User: The target is a bacterial CsbD-like domain-containing protein: MNWDQIEGKWKQFKGSAKEQWGKLTDDDLDRVEGNKDMLAGRIQEAYGVEKEEAHRQVDEWAAGRSDM

The starting antibody Fv is: VH: QVQLVQSGAEVKKPGSSVKVSCKASGGSFSLYPIGWVRQAPGQGLEWVGSVFPLLDTTNYARKFQGRVTITADKSSNIAYMELTSLRFEDTAVYYCARRDYIFPAPDAKGPATVKDVWGQGTTVTVSS VL: QSALTQPPSASGSPGQSVTISCTGTYNDIGSNNFVSWYQQHAGKVPKLMIFEVSKRPSGVPDRFSGSKSGNTASLTVSGLQAEDEADYYCSSKDSSENVRVFGGGTKLTVL

Computed backbone of the complex, before any changes:
């Protein structure tokens, strides 16, 4: 699934993101509002990973949302 | 990890309908799409369509548009594929399948992997 | 039949390499990275060997590799073993219609 599709349906995907990145709060996920860079920034902050790694995780997660 | 168990074999007459069930257990039902793939005797794999329970969206192969309806019941964790106006060439094994993505912990290293889960198949025979 | 074209058969001797092609269009192979390869032994459900063009699921040996160039994806099986004798199918998403398509299948024979 590409990010444009996820962005438009962020309310439905927040639960999946919470499951993947359990350190993110519900408020963090609400503030993301489908913004890819906001999600990566919250992951970077919460997990102490580098910006490139946070973006890689987001890209990989997005690719896996709908593959059948 | 999710498991998919399908309904039993069906024998149908031309012009009738069949509804195959696919019960998911052992995982989050809504998280990934459930796809339907068929295989006629001695033939290849053919994608029929899918449902994504999280979004309540469906996609159908053009060949099946107008004859197939794929649904998901989140309260029972069952997906269904209904095929109408059956023809002899609809005789096949019908599979449901789901691709689960397995991610490492976010502060661990390593790429995602996948697990492909297939139902056991449901034989549908269209015979006069 | 299917939107993706595979050779109907391929063969090789034990220890050799075989490459199976899968040709589609820009919309189903050229423009995206959703190519999967499945192995199917007679009477069995299909098994995923490759996803996202070149990635292997856990438990798939590294002698199975995938690639693409333009509108053609390839599965290479190296170090052929008798158990590799099976039918092989490629699959991809068609980005214009948000649907999945399969190739017609390739019967791999180990001589």
């Amino acid at each position: 699934m590409n990010w444009d599709q996820i962005e438009g349906k962020w309310k439905q995907f927040k639960g999946s993101a919470k499951e993947q990145w359990g350190k993110l709060t519900d408020d963090d996920l609400d503030r993301v509002e489908g913004n890819k860079d906001m999600l990566a920034g919250r992951i970077q902050e919460a997990y102490g990973v580098e910006k490139e790694e946070a973006h890689r995780q987001v890209d990989e997660w997005a690719a896996g949302r709908s593959d059948m | 990890q999710v498991q998919l168990v399908q309904s039993g074999a069906e024998v149908k007459k031309p012009g009738s309908s069949v509804k195959v069930s696919c019960k998911a257990s052992g995982g989050s039902f809504s998280l990934y799409p459930i796809g339907w793939v068929r295989q006629a005797p001695g033939q290849g794999l053919e994608w029929v369509g899918s449902v994504f329970p999280l979004l309540d969206t469906t996609n159908y192969a053009r060949k099946f548009q107008g004859r197939v309806t794929i649904t998901a019941d989140k309260s029972s964790n069952i997906a269904y594929m209904e095929l109408t106006s059956l023809r002899f060439e609809d005789t096949a094994v019908y599979y449901c399948a789901r691709r689960d993505y397995i991610f490492p912990a976010p502060d661990a290293k390593g790429p995602a992997t996948v697990k492909d889960v297939w139902g056991q198949g449901t034989t549908v025979t269209v015979s006069s | 039949q299917s939107a993706l074209t595979q050779p109907p058969s391929a063969s090789g001797s034990p220890g050799q390499s075989v490459t199976i092609s899968c040709t589609g269009t820009y919309n189903d192979i050229g423009s995206n990275n959703f190519v999967s390869w499945y192995q199917q032994h007679a009477g069995k459900v299909p098994k995923l060997m490759i996803f996202e063009v070149s990635k292997r699921p856990s438990g798939v040996p590294d002698r199975f590799s995938g690639s693409k160039s333009g509108n053609t994806a390839s599965l290479t099986v190296s170090g052929l073993q008798a158990e590799d004798e099976a039918d092989y199918y490629c699959s991809s998403k068609d980005s214009s219609e948000n649907v999945r398509v399969f190739g017609g299948g390739t019967k791999l024979t180990v001589l």

Where do they meet?

Advisor: H: and L: mark the heavy and light chains, each numbered sequentially, and target residues have no prefix. CDR-H2 covers the helical face around K9, Q12 and F13, CDR-H3 reaches Q20, W21, Y47, E60 and W61, and both chains surround the tail from R65 to M68. All structures here are computed, and each change in binding is a model's judgment of a mutant's interface, not a measurement.

User: What does H:F103H do?

Advisor: Predicted affinity decreases. In CDR-H3, H:F103 packs against Q20, E60 and W61. Histidine hydrogen-bonds to Q20 and E60 but loses W61, suggesting that polar contacts do not make up for a hydrophobic ring beside the tryptophan.

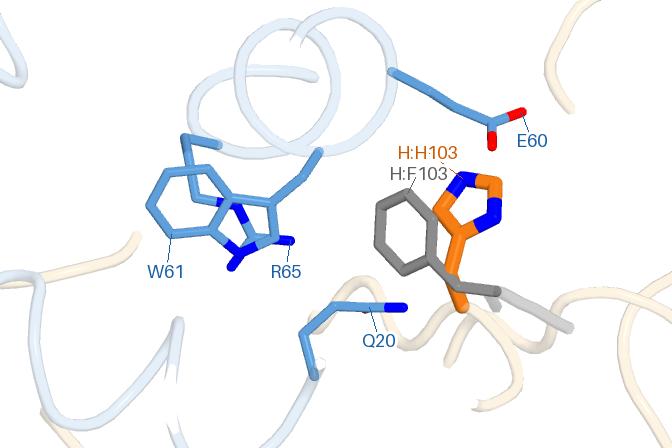
H:F103H near Q20, E60, W61 and R65, with the old side chain gray, the new one orange and target residues blue. The close-ups each come from a single predicted structure, whose polar contacts are dashed; the description keeps to bonds found in a majority of the models.

User: And H:L55E, in CDR-H2?

Advisor: Computed binding goes down sharply. The leucine lies against K9, Q12 and F13, while the mutant cannot be placed reliably on the target. Glutamate might seem a partner for K9, but putting a charge against F13 probably costs too much.

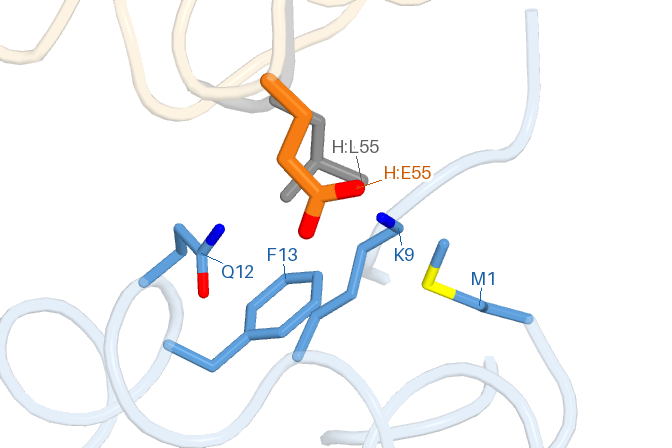
H:L55E laid onto the earlier design's pose, with M1, K9, Q12 and F13.

User: What about its neighbor, with H:L54S?

Advisor: That is computed to be unfavorable. Leucine rests on Q12 and F13, whereas serine only grazes them and K9. It is probably too small and polar to cover this patch.

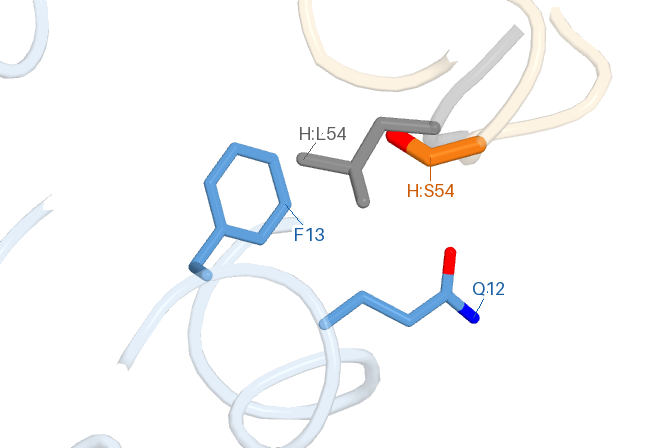
H:L54S beside Q12 and F13, with the old binder laid onto the new pose.

User: How does H:S50N fare?

Advisor: Predicted affinity is about the same. Both side chains hydrogen-bond from CDR-H2 to the M68 backbone, and asparagine's added packing on M68 brings no clear benefit. Serine stays.

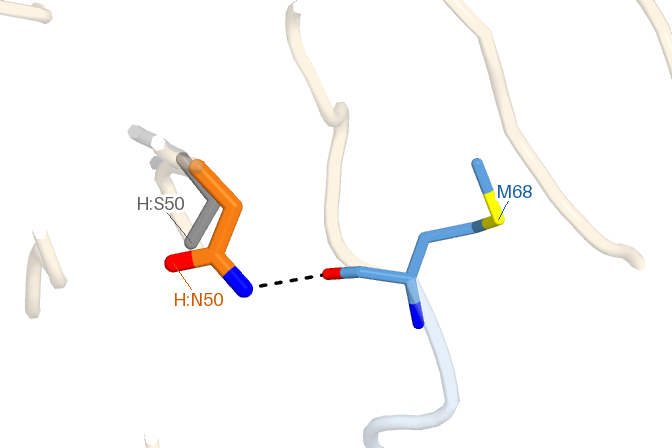
H:S50N beside M68.

User: What happens with H:L55I and H:K109R together?

Advisor: Computed binding goes up, and this mutant becomes the working design. Isoleucine keeps leucine's contacts with K9, Q12 and F13, and nearby H:F52 picks up M1. In CDR-H3, lysine has no lasting contact, while arginine brushes E53. The branched isoleucine may fit the patch better, but this mutant alone cannot separate the replacements.

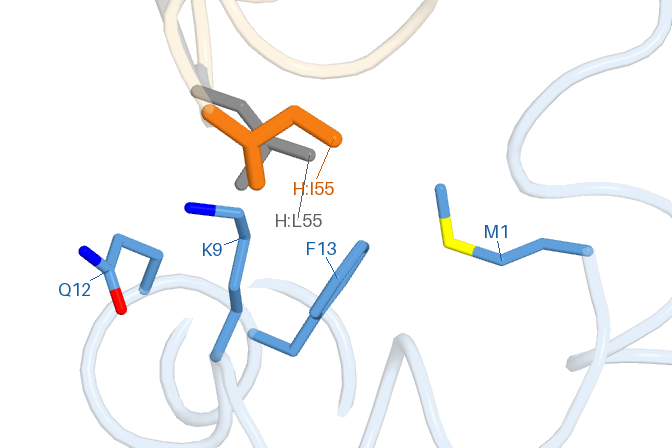
H:L55I with M1, K9, Q12 and F13.

User: And H:P104F, in CDR-H3?

Advisor: It gives a predicted loss. Proline only skims Q20, and phenylalanine makes a backbone hydrogen bond there without finding anything for its ring to pack against. The contacts do not explain the loss, though proline may help shape the loop.

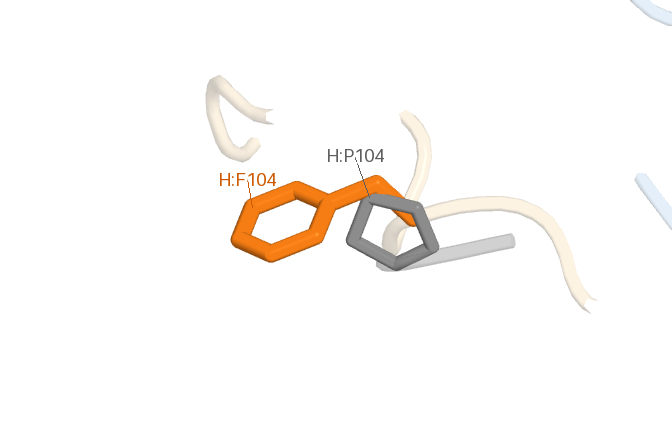
H:P104F, with no target residue close enough to be drawn.

User: On the light chain, what does L:R100Y do?

Advisor: Predicted affinity decreases. This CDR-L3 arginine forms a salt bridge with D67, hydrogen-bonds to its backbone and packs on M68. Tyrosine lies against both residues and bonds to the S66 and M68 backbones, but it is neutral. The acidic tail seems to prefer a positive partner here.

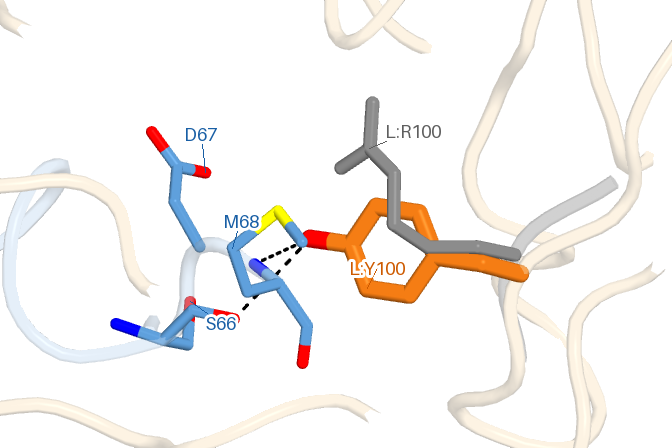
L:R100Y with S66, D67 and M68.

User: What about H:P111A?

Advisor: Computed binding hardly moves, so the working design keeps proline. This CDR-H3 residue only brushes R56 and E60, and alanine makes no lasting contact. The loop loses a backbone hydrogen bond from H:G110 to R56 and gains one from H:P104 to Q20, perhaps an even trade.

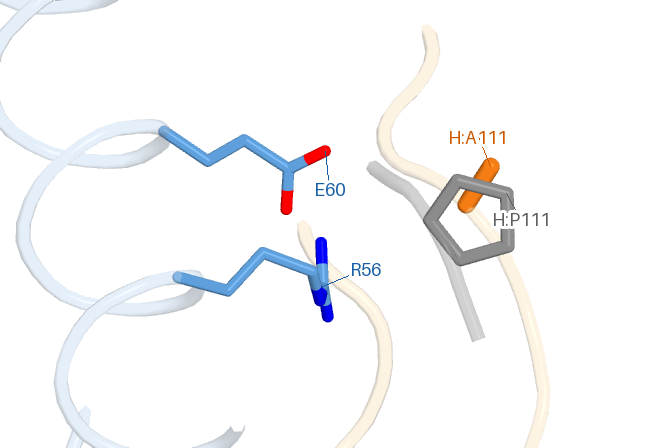
H:P111A near R56 and E60.

User: How do H:Y101A and H:F103V fare together?

Advisor: The predicted loss is large. H:Y101 packs on G64 and D67 and hydrogen-bonds to D67, while alanine scarcely reaches G64. Valine at H:103 keeps E60 and makes a backbone hydrogen bond to Q20, but no longer packs on Q20 or W61. Removing both rings probably hollows out the CDR-H3 surface, though neither replacement can be blamed alone.

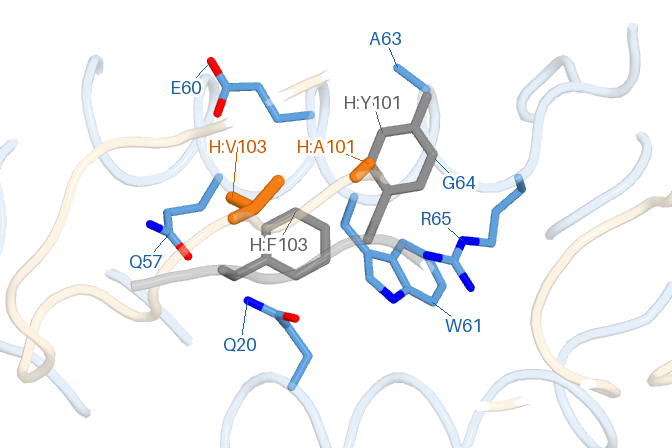
H:Y101A and H:F103V with Q20, E60, W61, G64 and R65.

User: What does H:L31E do, in CDR-H1?

Advisor: It is computed to be favorable and joins the working design. Leucine simply packs on S16. Glutamate keeps that contact, hydrogen-bonds to S16 and forms a salt bridge with R65, while its neighbors H:Y32 and H:P33 gain packing on G64 and R65, respectively. These additions apparently outweigh having the like charge of E19 nearby.

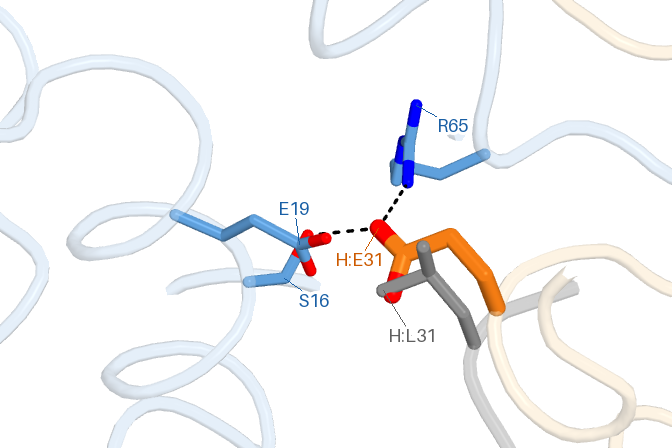
H:L31E with S16, E19 and R65.

User: And H:P33R with H:G110Q?

Advisor: Predicted affinity decreases steeply. H:P33 sits against R65 and D67, whereas arginine lies on M68 instead, and H:Y32 loses G64 and R65. Glutamine at H:110 keeps glycine's backbone hydrogen bond to R56. The disturbed CDR-H1 packing is a plausible cause, but replacing glycine could also strain CDR-H3.

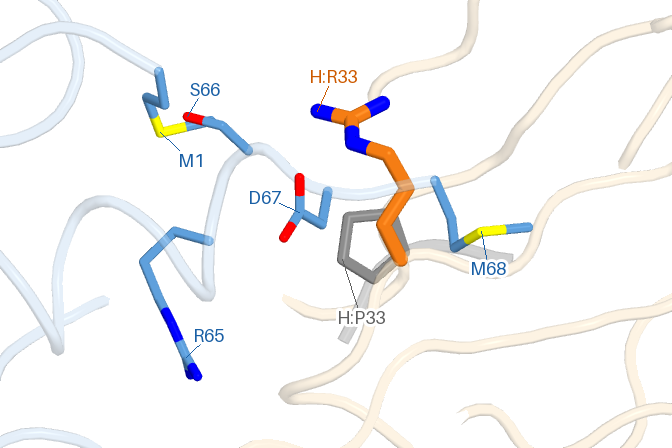
H:P33R with M1, R65, S66, D67 and M68.

User: What about L:N98V, in CDR-L3?

Advisor: There is no clear change in computed binding, and it is not kept. Asparagine grazes D67 and valine grazes Q5. Some hydrogen bonds around the tail come and go, but this position appears peripheral.

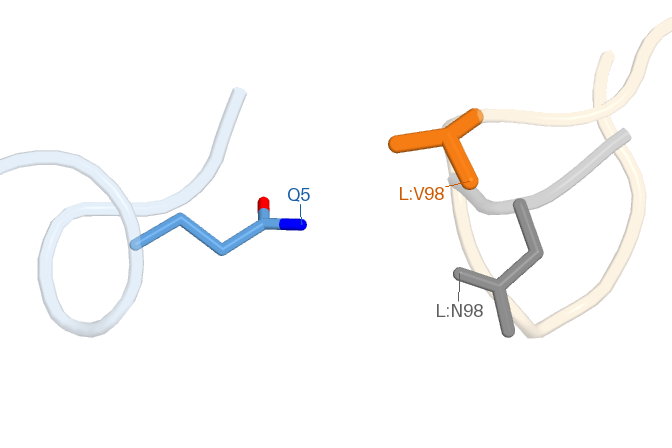
L:N98V near Q5.

User: How does H:L54S fare in the present working design?

Advisor: Computed binding goes down again. Leucine packs on F13, and serine makes no stable contact. The H:E31 salt bridge to R65 and the packing of H:Y32 also disappear, so the leucine may help seat CDR-H1 as well.

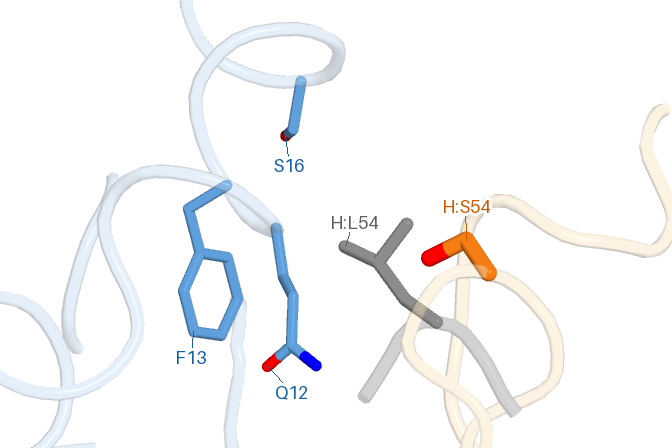
H:L54S with Q12, F13 and S16.

User: What if H:R109K restores the original lysine?

Advisor: Predicted affinity is essentially unchanged, and arginine stays. By now it hydrogen-bonds to the G48 backbone and packs on V49 and E53, while lysine keeps only E53. Those extra contacts seem dispensable, which points to H:L55I as the source of the earlier predicted gain, although the background has since changed.

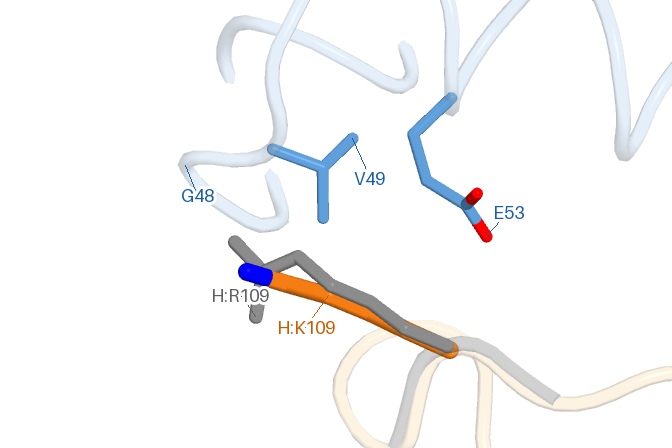
H:R109K with G48, V49 and E53.

User: And H:R98S, at the base of CDR-H3?

Advisor: That replacement is computed to be unfavorable. Arginine makes only glancing contact with M68, and serine has no steady partner. Elsewhere, hydrogen bonds from H:W47 to M68 and from H:N59 to D67 vanish. So little direct contact hardly explains the result, and the arginine may instead support the loop.

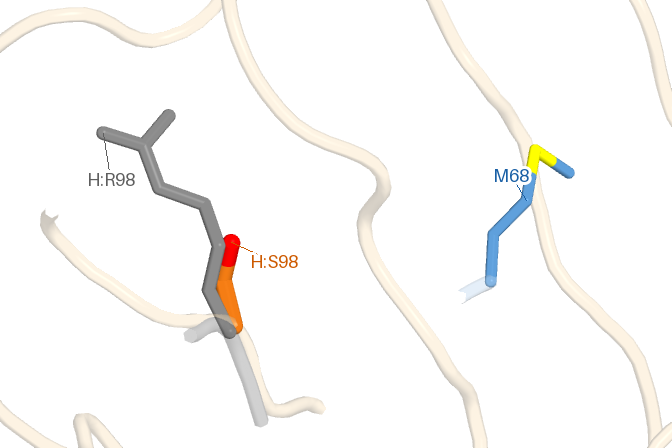
H:R98S near M68.

User: What do H:L54W and L:F34L do together?

Advisor: They bring a large predicted loss. Tryptophan extends leucine's F13 contact to Q12 and S16, while in CDR-L1 the change to leucine gives up phenylalanine's packing on S66. Tryptophan may be too bulky, or the tail may need the ring at L:34, and this mutant cannot tell which.

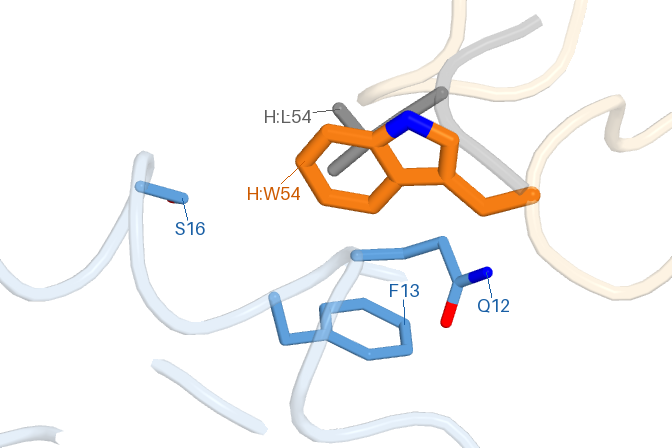
H:L54W with Q12, F13 and S16.

User: What about H:F52Y, in CDR-H2?

Advisor: Predicted affinity increases, and the working design takes the tyrosine. It preserves phenylalanine's packing on M1, F13 and R65 and adds a hydrogen bond to R65. The hydroxyl probably suits this boundary between a hydrophobic patch and a charged side chain.

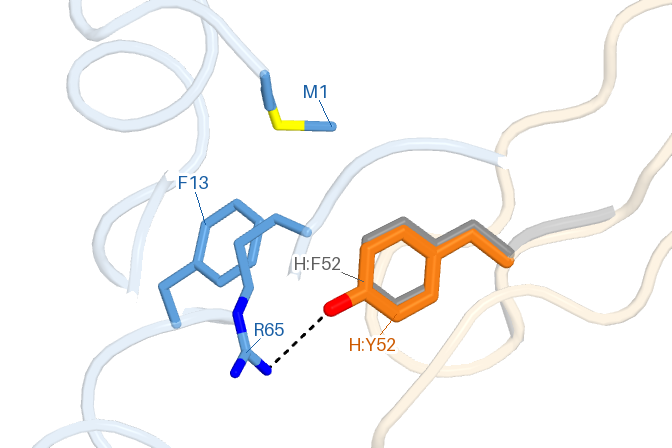
H:F52Y with M1, F13 and R65.

User: Which design comes out best overall?

Advisor: The one carrying H:L31E, H:F52Y, H:L55I and H:K109R. Its predicted gain over the start is large, though the modelled interface is only moderately certain.

Its sequence is: VH: QVQLVQSGAEVKKPGSSVKVSCKASGGSFSEYPIGWVRQAPGQGLEWVGSVYPLIDTTNYARKFQGRVTITADKSSNIAYMELTSLRFEDTAVYYCARRDYIFPAPDARGPATVKDVWGQGTTVTVSS VL: QSALTQPPSASGSPGQSVTISCTGTYNDIGSNNFVSWYQQHAGKVPKLMIFEVSKRPSGVPDRFSGSKSGNTASLTVSGLQAEDEADYYCSSKDSSENVRVFGGGTKLTVL

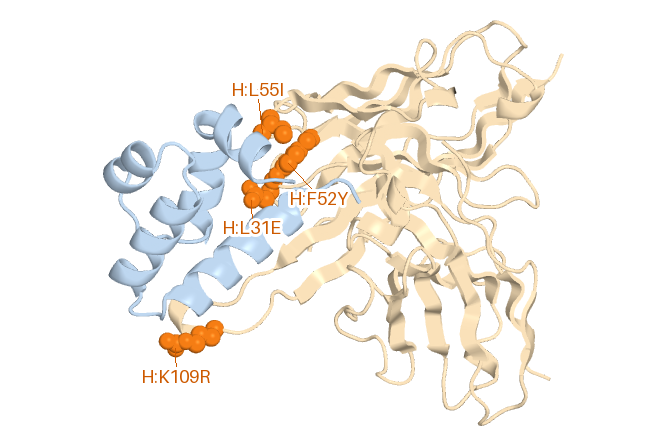
The whole final complex, with the target pale blue, the binder pale orange and side chains that differ from the start as orange spheres.

User: What does this target want from a binder?

Advisor: The predictions favor hydrophobic cover for F13, with leucine at H:54, isoleucine at H:55 and an aromatic ring at H:52. Around R65 they favor polar partners that preserve packing, namely glutamate at H:31 and the tyrosine hydroxyl at H:52. They also favor phenylalanine at H:103 against Q20, E60 and W61, and arginine at L:100 beside D67 and M68. H:P106 packs on W21 and Y47, though its importance is untested.

The replacements tried at H:50, H:111 and L:98 make little predicted difference, as does the choice of lysine or arginine at H:109. The predictions argue against glutamate or serine on the F13 patch, against shrinking the CDR-H3 aromatics together, and against the paired changes H:P33R with H:G110Q and H:L54W with L:F34L. They also favor keeping H:R98 and H:P104, which may shape the binding loop despite making little contact themselves.